# A nanobody against a Streptomyces cytoplasmic protein

The surface this nanobody covers is a largely hydrophobic helical face, with polar residues at one end and a short loop alongside. It belongs to a cytoplasmic protein from Streptomyces, of which the sequence here may be a single domain. Every structure and binding change below is a computational prediction rather than an observation.

Target sequence: MAATGLADVKVGDPLVLVTGNRFRGDEPVTVSRIGTKYLYVTLHGHERRERFDRKTGVEEGNVGIRARLMTQPQYDEMKQRESLFMELLAAGINVKHEVRPEVTTDQLRALLAVIKPAA

Starting nanobody: QVQLQESGGGLEQPGGSLRLSCATSGVTLEIVAQGWYRQAPGKQRELVATFLDNGIAVYADFVEGRFTISRDNAKNTVYLQMNGLRPEDTAVYYCHALIPPPGTPGYRMYWGQGTQVTVSS

Here is the predicted structure of the unmutated complex.
């Protein structure tokens, strides 16, 4: 896995398409074209028509939940963060949605270390 | 050596207020979280509030907006403003600091000796 962020991706690199659709799930895709503003991907051997912002990976669109491209490291971190938020919530700590973008994954781990009892 | 000293505890009526203070000394490393635990008799210590190194405050659900954590960097002191006190808030309150030790991964927790808060029923 060569790229850790979207800035470094190359044609042929694997990405994850995060759809936001609970029935469809997230899909492995491959970078097919890199433009100045947009990325394009192949799913199941066919280039998709959808365009994704070159910097953010967010699908071009005006409304609703938009699909997003992530590198595997970004995707793994997203899943780890979701798990950390759920562990905190189960312990009675609700990290409010509006502050979550400002809390790093290391800070979430530190919060769990704070709430776990020392022997 | 890291030392944390709490003050400001005492006896209050239901609905009353207290402000706890925690002075920190001996810190040469970055504090990644600093705040307050409490422990009532016969219960485990539980987080009340903590202040992350980027200035975000995180609260336990039971706080329900009644307590506010803040920091005065010039005095190296963390505060817990406690309003709307209830008898179930009766506990020893401990200041804590989470600090990564030099040369090792992970964190070490430091806390003070505690200050008693009692809310009469």
């Amino acid at each position: 896995m060569a790229a850790t962020g979207l800035a470094d991706v190359k044609v042929g690199d694997p990405l994850v398409l995060v759809t936001g659709n609970r029935f469809r799930g997230d899909e492995p895709v491959t970078v097919s074209r890199i433009g100045t503003k947009y990325l394009y991907v192949t799913l199941h051997g066919h280039e998709r028509r959808e365009r994704f912002d070159r910097k953010t990976g967010v699908e071009e669109g005006n409304v609703g939940i938009r699909a997003r491209l992530m590198t595997q490291p970004q995707y793994d971190e997203m899943k780890q963060r979701e798990s950390l938020f759920m562990e905190l919530l189960a312990a009675g700590i609700n990290v409010k949605h509006e502050v979550r973008p400002e809390v790093t994954t290391d800070q979430l781990r530190a919060l769990l270390a704070v709430i776990k009892p020392a022997a | 050596q890291v030392q944390l000293q709490e003050s400001g505890g005492g006896l209050e009526q239901p609905g009353g207020s207290l402000r706890l203070s925690c002075a920190t000394s001996g810190v040469t490393l970055e504090i990644v979280a600093q705040g307050w635990y409490r422990q009532a008799p016969g219960k485990q210590r539980e987080l009340v509030a903590t202040f992350l190194d980027n200035g975000i405050a995180v609260y336990a659900d039971f706080v329900e907006g009644r307590f506010t954590i803040s920091r005065d960097n010039a005095k190296n002191t963390v505060y817990l403003q406690m309003n709307g006190l209830r008898p179930e808030d009766t506990a020893v309150y401990y200041c804590h600091a989470l600090i990564p030790p030099p040369g090792t991964p992970g964190y070490r927790m430091y806390w003070g000796q505690g200050t008693q808060v009692t809310v009469s029923s």

Residues are numbered sequentially along each chain, not by an antibody scheme. Each trial makes one or more replacements in the parent sequence, meaning the best design so far, and is compared with it.

At the start, the binder's CDR2 loop meets target V99, E102, V103, Q107 and L111, while CDR3 lies against target A110 and V114. The binder's framework also takes part: Y37 hydrogen-bonds to the backbone of target V114 and I115, L47 rests on target I93, V114 and I115, and D61 pairs backbone to backbone with target G92.

## The loops facing target A110, L111 and V114

In what direction, if any, would V32I, T50L and Y107F together move binding?

Result: Downward, by prediction. In the parent sequence, V32 in CDR1 grazes target A110, T50 in CDR2 grazes target L111, and Y107 in CDR3 rests on target A110. The replacements add bulk at the first two sites and remove a hydroxyl at the third. No reliable complex emerges, and the loss cannot be assigned to any one of them.

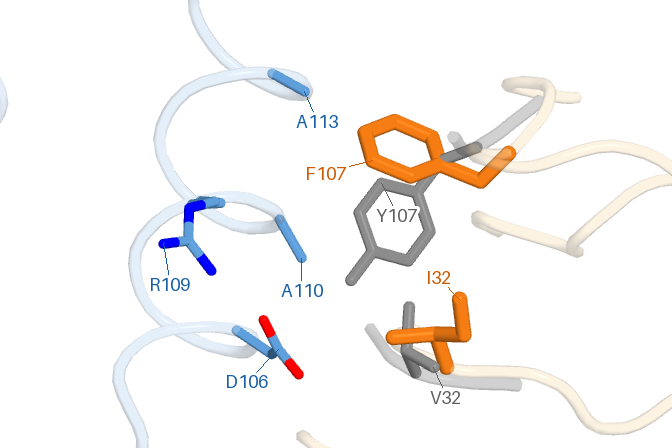
Binder Y107F and V32I near target D106, R109, A110 and A113, with old side chains gray, new ones orange and target residues blue. The close-ups each come from a single predicted structure, whose polar contacts are dashed; the description keeps to bonds found in a majority of the models.

Do L98I and Y107F leave binding intact?

Result: No, they are predicted to impair it. Binder L98 in CDR3 covers target A110 and V114, and isoleucine keeps its size while branching closer to the backbone. Both replacements look mild, yet the variant finds no convincing position on the target. The old contacts do not explain why.

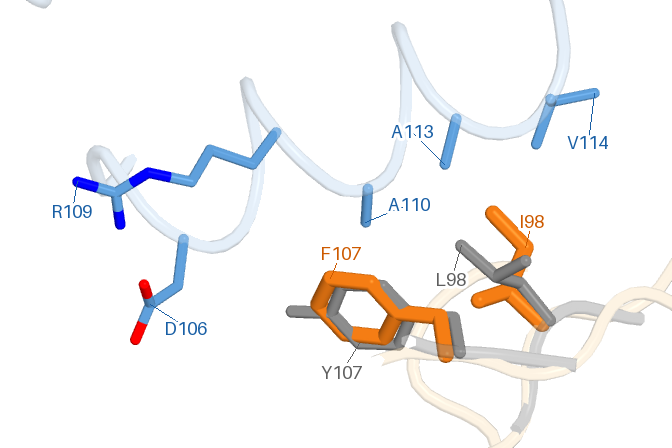
Binder Y107F and L98I beside target D106, R109, A110, A113 and V114.

Do T50L and Y107F impair binding?

Result: Yes, modelled binding is impaired. This repeats the first trial without V32I, so that replacement is not needed for a loss. The model cannot place the binder with confidence, and either the larger residue facing target L111 or the missing hydroxyl near target A110 could be responsible.

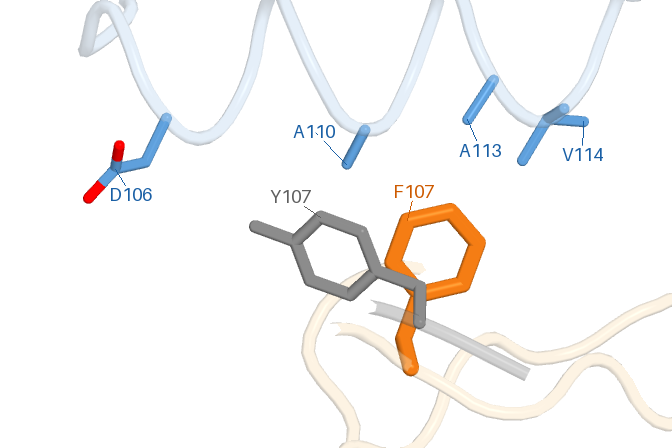
Binder Y107F with target D106, A110, A113 and V114.

What is the expected outcome of T50L alone?

Result: Binding is likely impaired relative to the parent sequence. Leucine might seem a natural partner for target L111, which the threonine only brushes, but the binding geometry becomes uncertain. Perhaps the space is too tight for a longer side chain. T50L could therefore account for both earlier losses that include it.

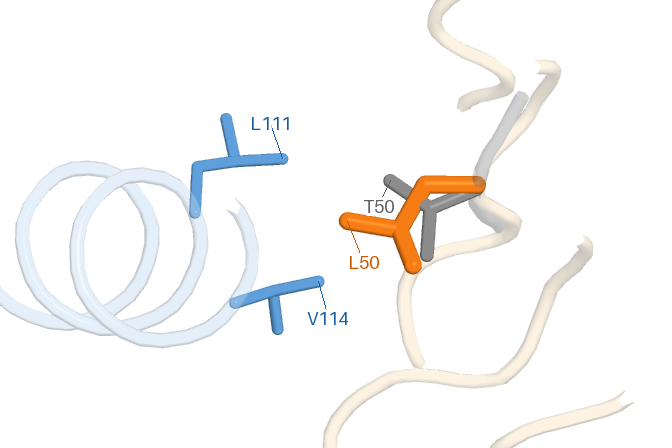
Binder T50L next to target L111 and V114.

Is a variant with A57G, L98P and Y107F going to bind worse?

Result: Yes, worse in the model, with no dependable complex. Binder A57 in CDR2 has no lasting target contact to lose. Proline at 98, however, shortens the side chain covering target A110 and V114 and removes a backbone NH. That makes it a plausible cause, although it is not tested alone.

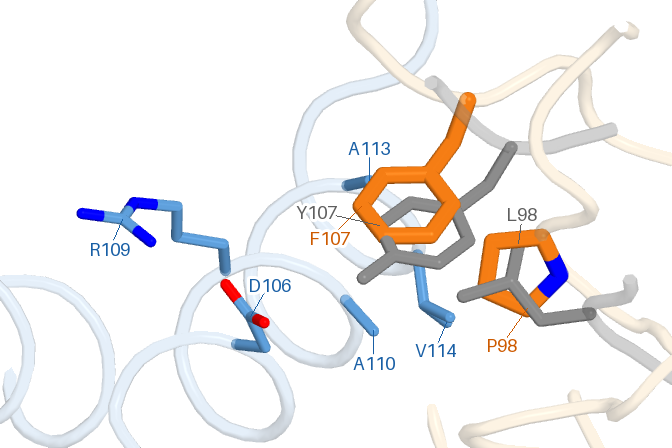
Binder Y107F and L98P facing target D106, R109, A110, A113 and V114.

Is L98Y a help or a hindrance?

Result: A hindrance; predicted binding drops. The leucine sits against two small hydrophobic residues, target A110 and V114, whereas the tyrosine variant has no well-defined placement. A rigid ring with a polar tip is probably too much for this part of the interface.

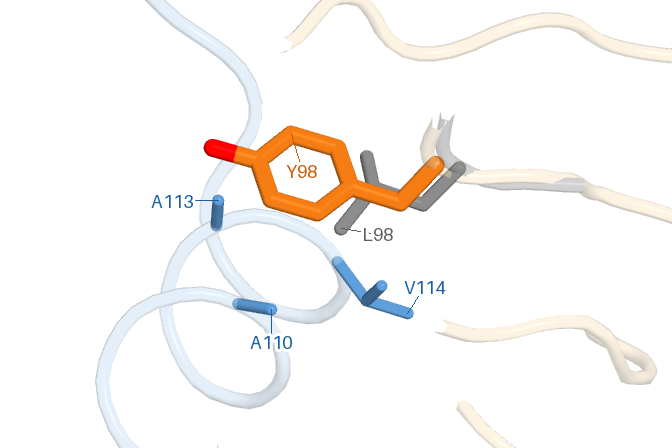
Binder L98Y against target A110, A113 and V114.

Which way, if either, would Y107W move binding?

Result: Neither way; computed binding stays about where it is. Tryptophan keeps the tyrosine's contact with target A110 and also reaches target R109. This CDR3 position evidently has room for a larger aromatic ring, but the extra contact brings no clear benefit, and the tyrosine stays.

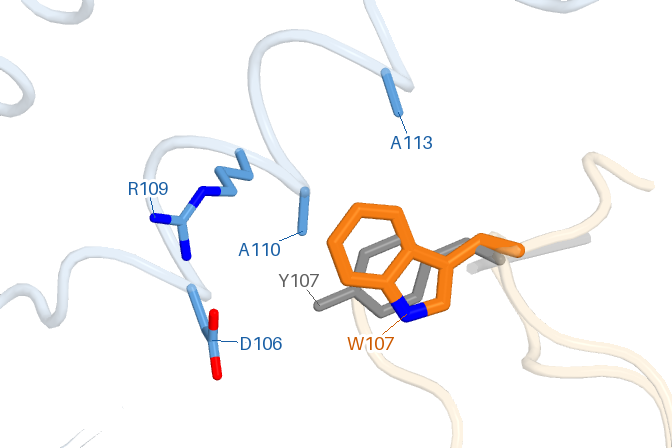
Binder Y107W beside target D106, R109, A110 and A113.

Does M109L leave binding intact?

Result: Yes, it is predicted to be essentially untouched. Binder M109 in CDR3 leans on target V114, while leucine leans on target P117 instead. Trading one hydrophobic contact for another may explain the even outcome. The replacement is not kept.

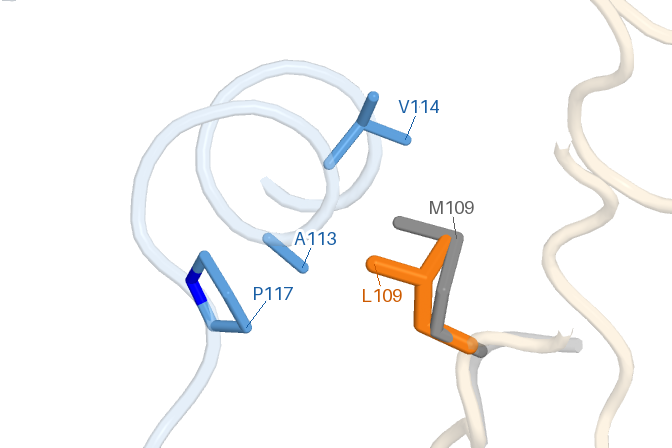
Binder M109L near target A113, V114 and P117.

## CDR1 and CDR2 around target Q107

Do L52I and Y107R impair binding?

Result: Yes, impaired binding is expected. Binder L52 in CDR2 spans target V103, Q107 and L111, and isoleucine changes its shape. Arginine replaces the ring on target A110 with a positive charge, potentially close to target R109. Either could explain why the model settles on no clear arrangement.

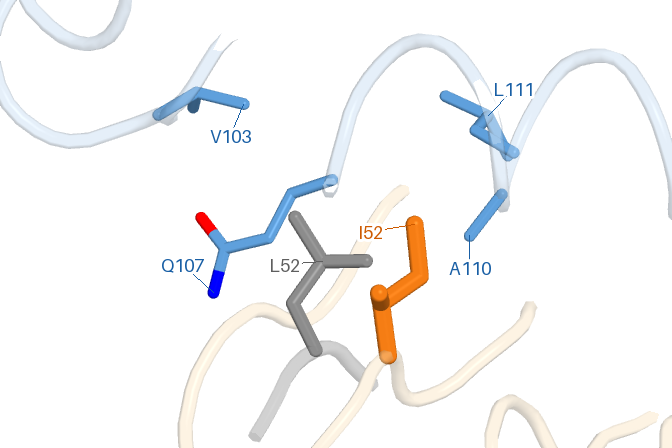
Binder L52I among target V103, Q107, A110 and L111.

How is A33V expected to compare with the parent sequence?

Result: Binding is likely comparable. Alanine at this CDR1 position only skims target V114, and the larger valine sits against target A110. Elsewhere, binder D61 stops packing against target G92. The gain and loss may offset each other, and the alanine stays.

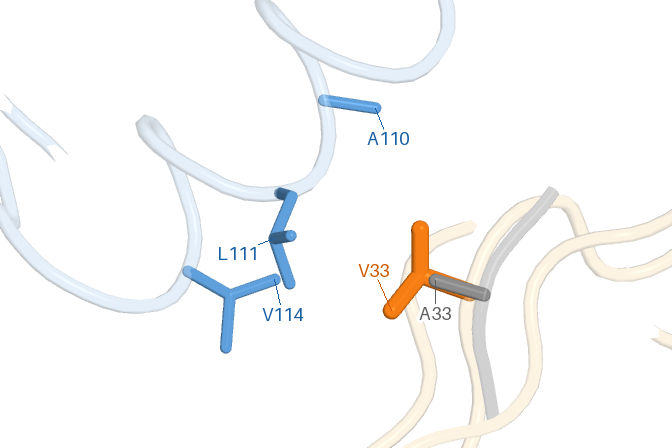
Binder A33V facing target A110, L111 and V114.

Is the D53L variant going to bind worse?

Result: Yes, it is predicted to bind worse. Binder D53 in CDR2 hydrogen-bonds to target Q107. Leucine is similar in size but has no polar atoms in its side chain, and the variant yields no trustworthy complex. The target's glutamine seems to need a polar partner here.

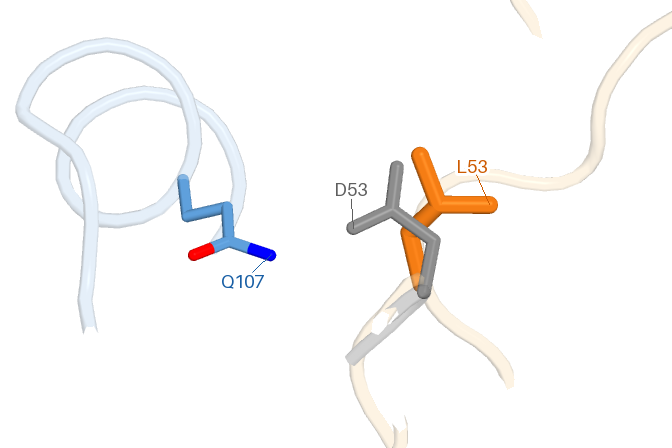
Binder D53L next to target Q107.

Are Q34M and D53N together a help or a hindrance?

Result: Neither; modelled binding holds steady. Position 34 in CDR1 makes no consistent target contact as glutamine or methionine. Asparagine at 53 preserves the hydrogen bond to target Q107, suggesting that this bond matters more than the negative charge. Neither replacement is carried forward.

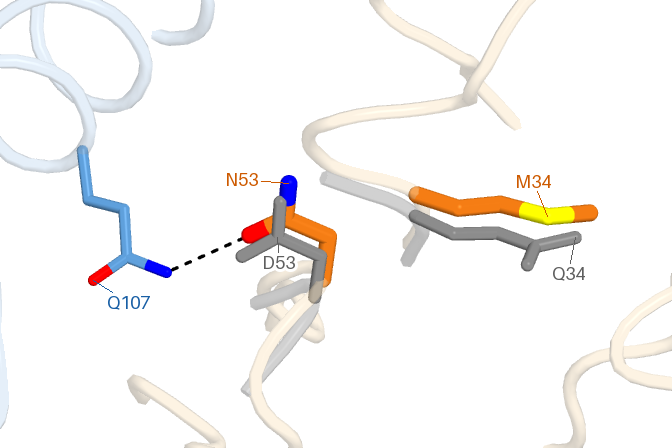
Binder D53N and Q34M, with target Q107.

## The hydrophobic face from target V95 to V114

In what direction, if any, would V32I, V58L and L98I move binding?

Result: Upward, according to the prediction, and all three enter the parent sequence. Binder I32 now lies against target Q107, where valine only grazed target A110. In CDR2, L58 reaches target V95, where valine met target L111. Binder I98 retains the contacts with target A110 and V114. Elsewhere, binder T50 closes onto target L111 and framework W111 onto target V114, while binder D61 loses its packing against target G92.

These modest changes in shape seem to seat the binder more snugly, though none can be credited alone. V32I and L98I both appear in earlier losing combinations, so a replacement cannot be judged from one grouping.

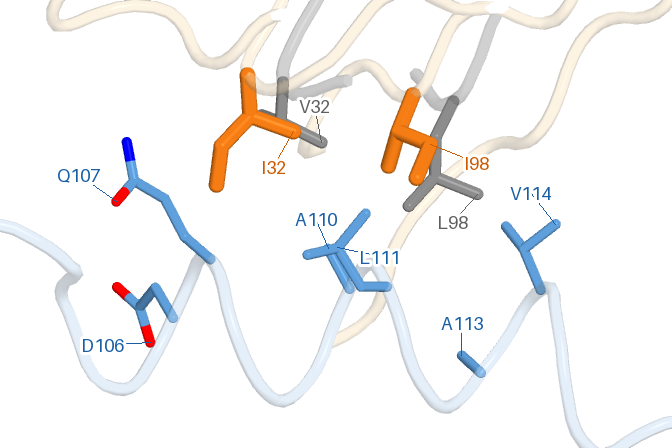
Binder L98I and V32I along target D106, Q107, A110, L111, A113 and V114.

Does M109V leave binding intact?

Result: Yes, and it is predicted to improve it, so M109V joins the parent sequence. Valine touches target V114 just as methionine does, so the contacts alone do not explain the gain. A short, less flexible side chain may hold that contact at a lower cost in mobility. Leucine, tried in the earlier parent sequence, shifts to target P117 without a gain.

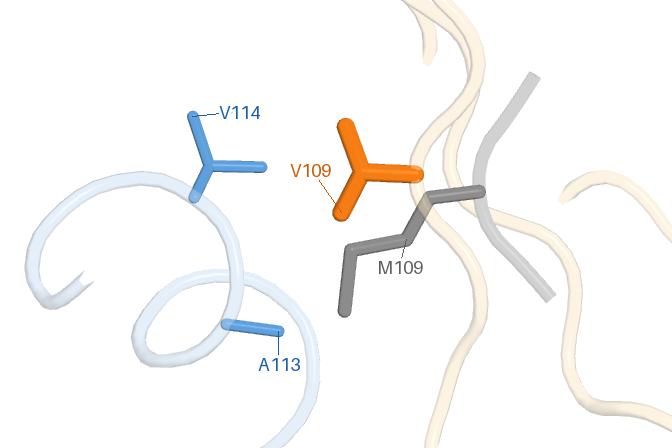
Binder M109V against target A113 and V114.

## CDR2 and the neighbouring loops

Do L52T and D53A impair binding?

Result: Yes, predicted binding is severely impaired, and the binder has no credible placement. Threonine offers less hydrophobic surface to target V103, Q107 and L111 than leucine does, and alanine cannot reproduce the aspartate's hydrogen bond to target Q107. Two adjacent supports probably weaken at once, in unknown shares.

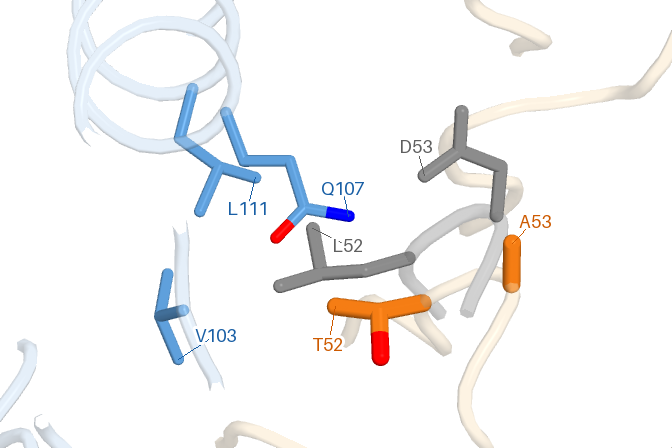
Binder L52T and D53A beside target V103, Q107 and L111.

What is the expected outcome of N54L, Y107R and V109L?

Result: Binding is likely far worse than with the parent sequence. Binder N54 in CDR2 hydrogen-bonds to target Q107 and the backbone of target E102, which a leucine side chain cannot do. Binder Y107 at this stage bonds to the backbone of target D106 and lies against target R109 and A110, where arginine risks charge repulsion. V109L also removes the favored valine on target V114. The complex can no longer be modelled reliably, and any of the three may contribute.

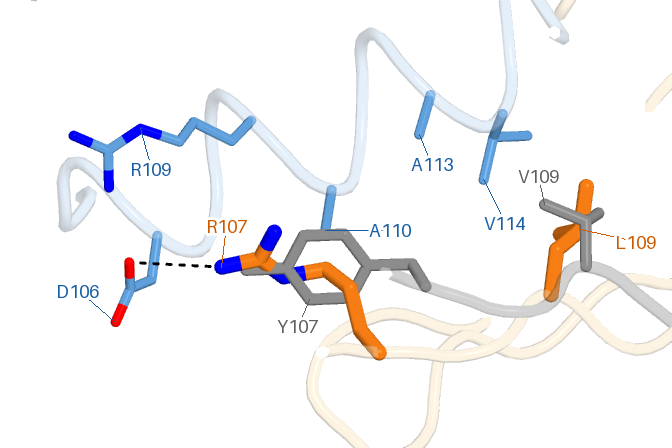
Binder Y107R and V109L near target D106, R109, A110, A113 and V114.

Is a variant with Q34S and A57G going to bind worse?

Result: No, better by prediction, and both replacements are kept. Neither position holds a steady target contact before or after, and binder Y37 even loses its hydrogen bond to the backbone of target I115. The contacts therefore do not explain the improvement. The smaller residues may let CDR1 and CDR2 settle more comfortably, but their effects are not separated.

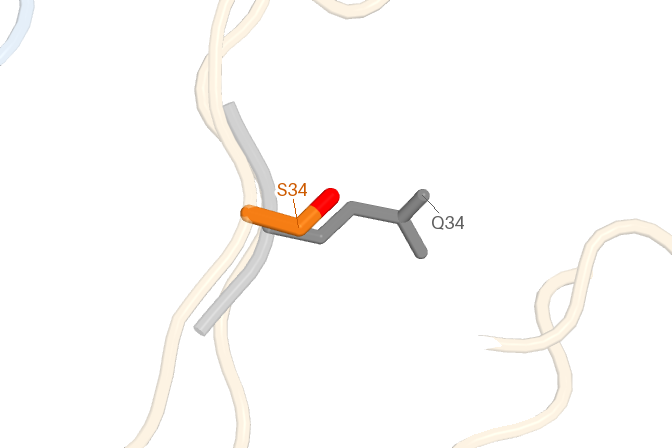
Binder Q34S, with no target residue close enough to be drawn.

Is L52I on its own a help or a hindrance?

Result: A serious hindrance; computed binding drops sharply, and the parent sequence stands. Leucine fits among target V103, Q107 and L111, whereas its isomer gives no convincing complex. Branching next to the backbone, a feature shared with the threonine tried here, probably spoils the fit. Hydrophobicity alone appears insufficient at this position.

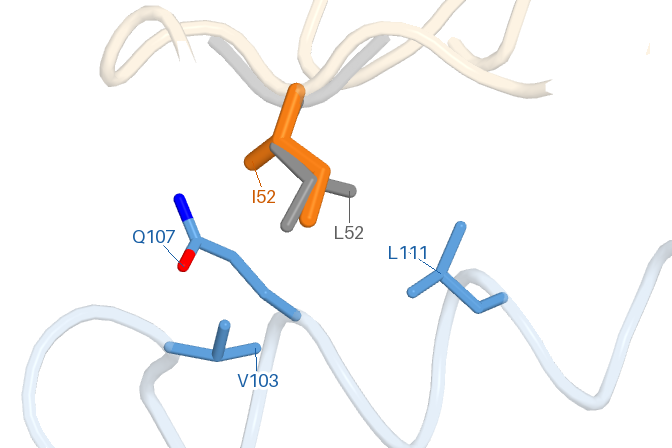
Binder L52I with target V103, Q107 and L111.

## The whole interface

The best design carries V32I, Q34S, A57G, V58L, L98I and M109V. It is predicted to bind far better than the starting nanobody, with moderate confidence in its modelled interface.

Final nanobody: QVQLQESGGGLEQPGGSLRLSCATSGVTLEIIASGWYRQAPGKQRELVATFLDNGIGLYADFVEGRFTISRDNAKNTVYLQMNGLRPEDTAVYYCHAIIPPPGTPGYRVYWGQGTQVTVSS

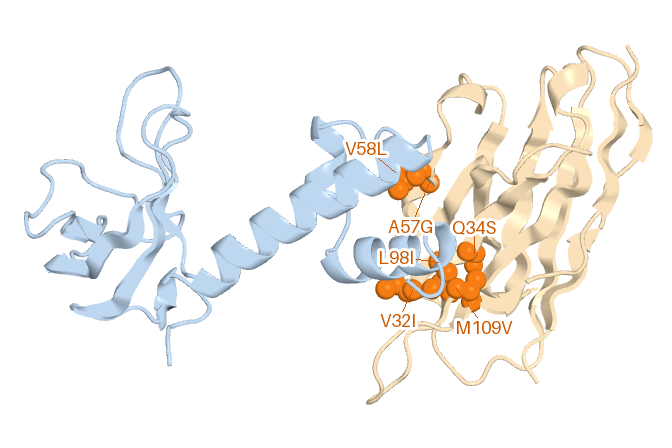
The whole final complex, with the target pale blue, the binder pale orange and side chains that differ from the start as orange spheres.

What does this target want from a binder?

Around target Q107, the predictions favor leucine at binder position 52, flanked by hydrogen-bonding residues: aspartate or asparagine at 53, and asparagine at 54, which also reaches the backbone of target E102. Along target A110, L111, A113 and V114, they favor compact side chains, namely binder T50, I98 and V109, with tyrosine or tryptophan at 107 against target R109 and A110.

Binder I32 and L58 extend the packing to target Q107 and V95, and small residues suit positions 34 and 57, although these preferences rest on combined replacements. Framework Y37, L47, D61 and W111 complete the modelled interface on target G92, I93, V114 and I115, but are never varied.

The clearest things to avoid, according to the predictions, are leucine at binder position 50 or 53, isoleucine at 52 and tyrosine at 98. Phenylalanine or arginine at 107, proline at 98, threonine at 52, alanine at 53 and leucine at 54 appear only in losing combinations, so they remain suspect without being individually ruled out.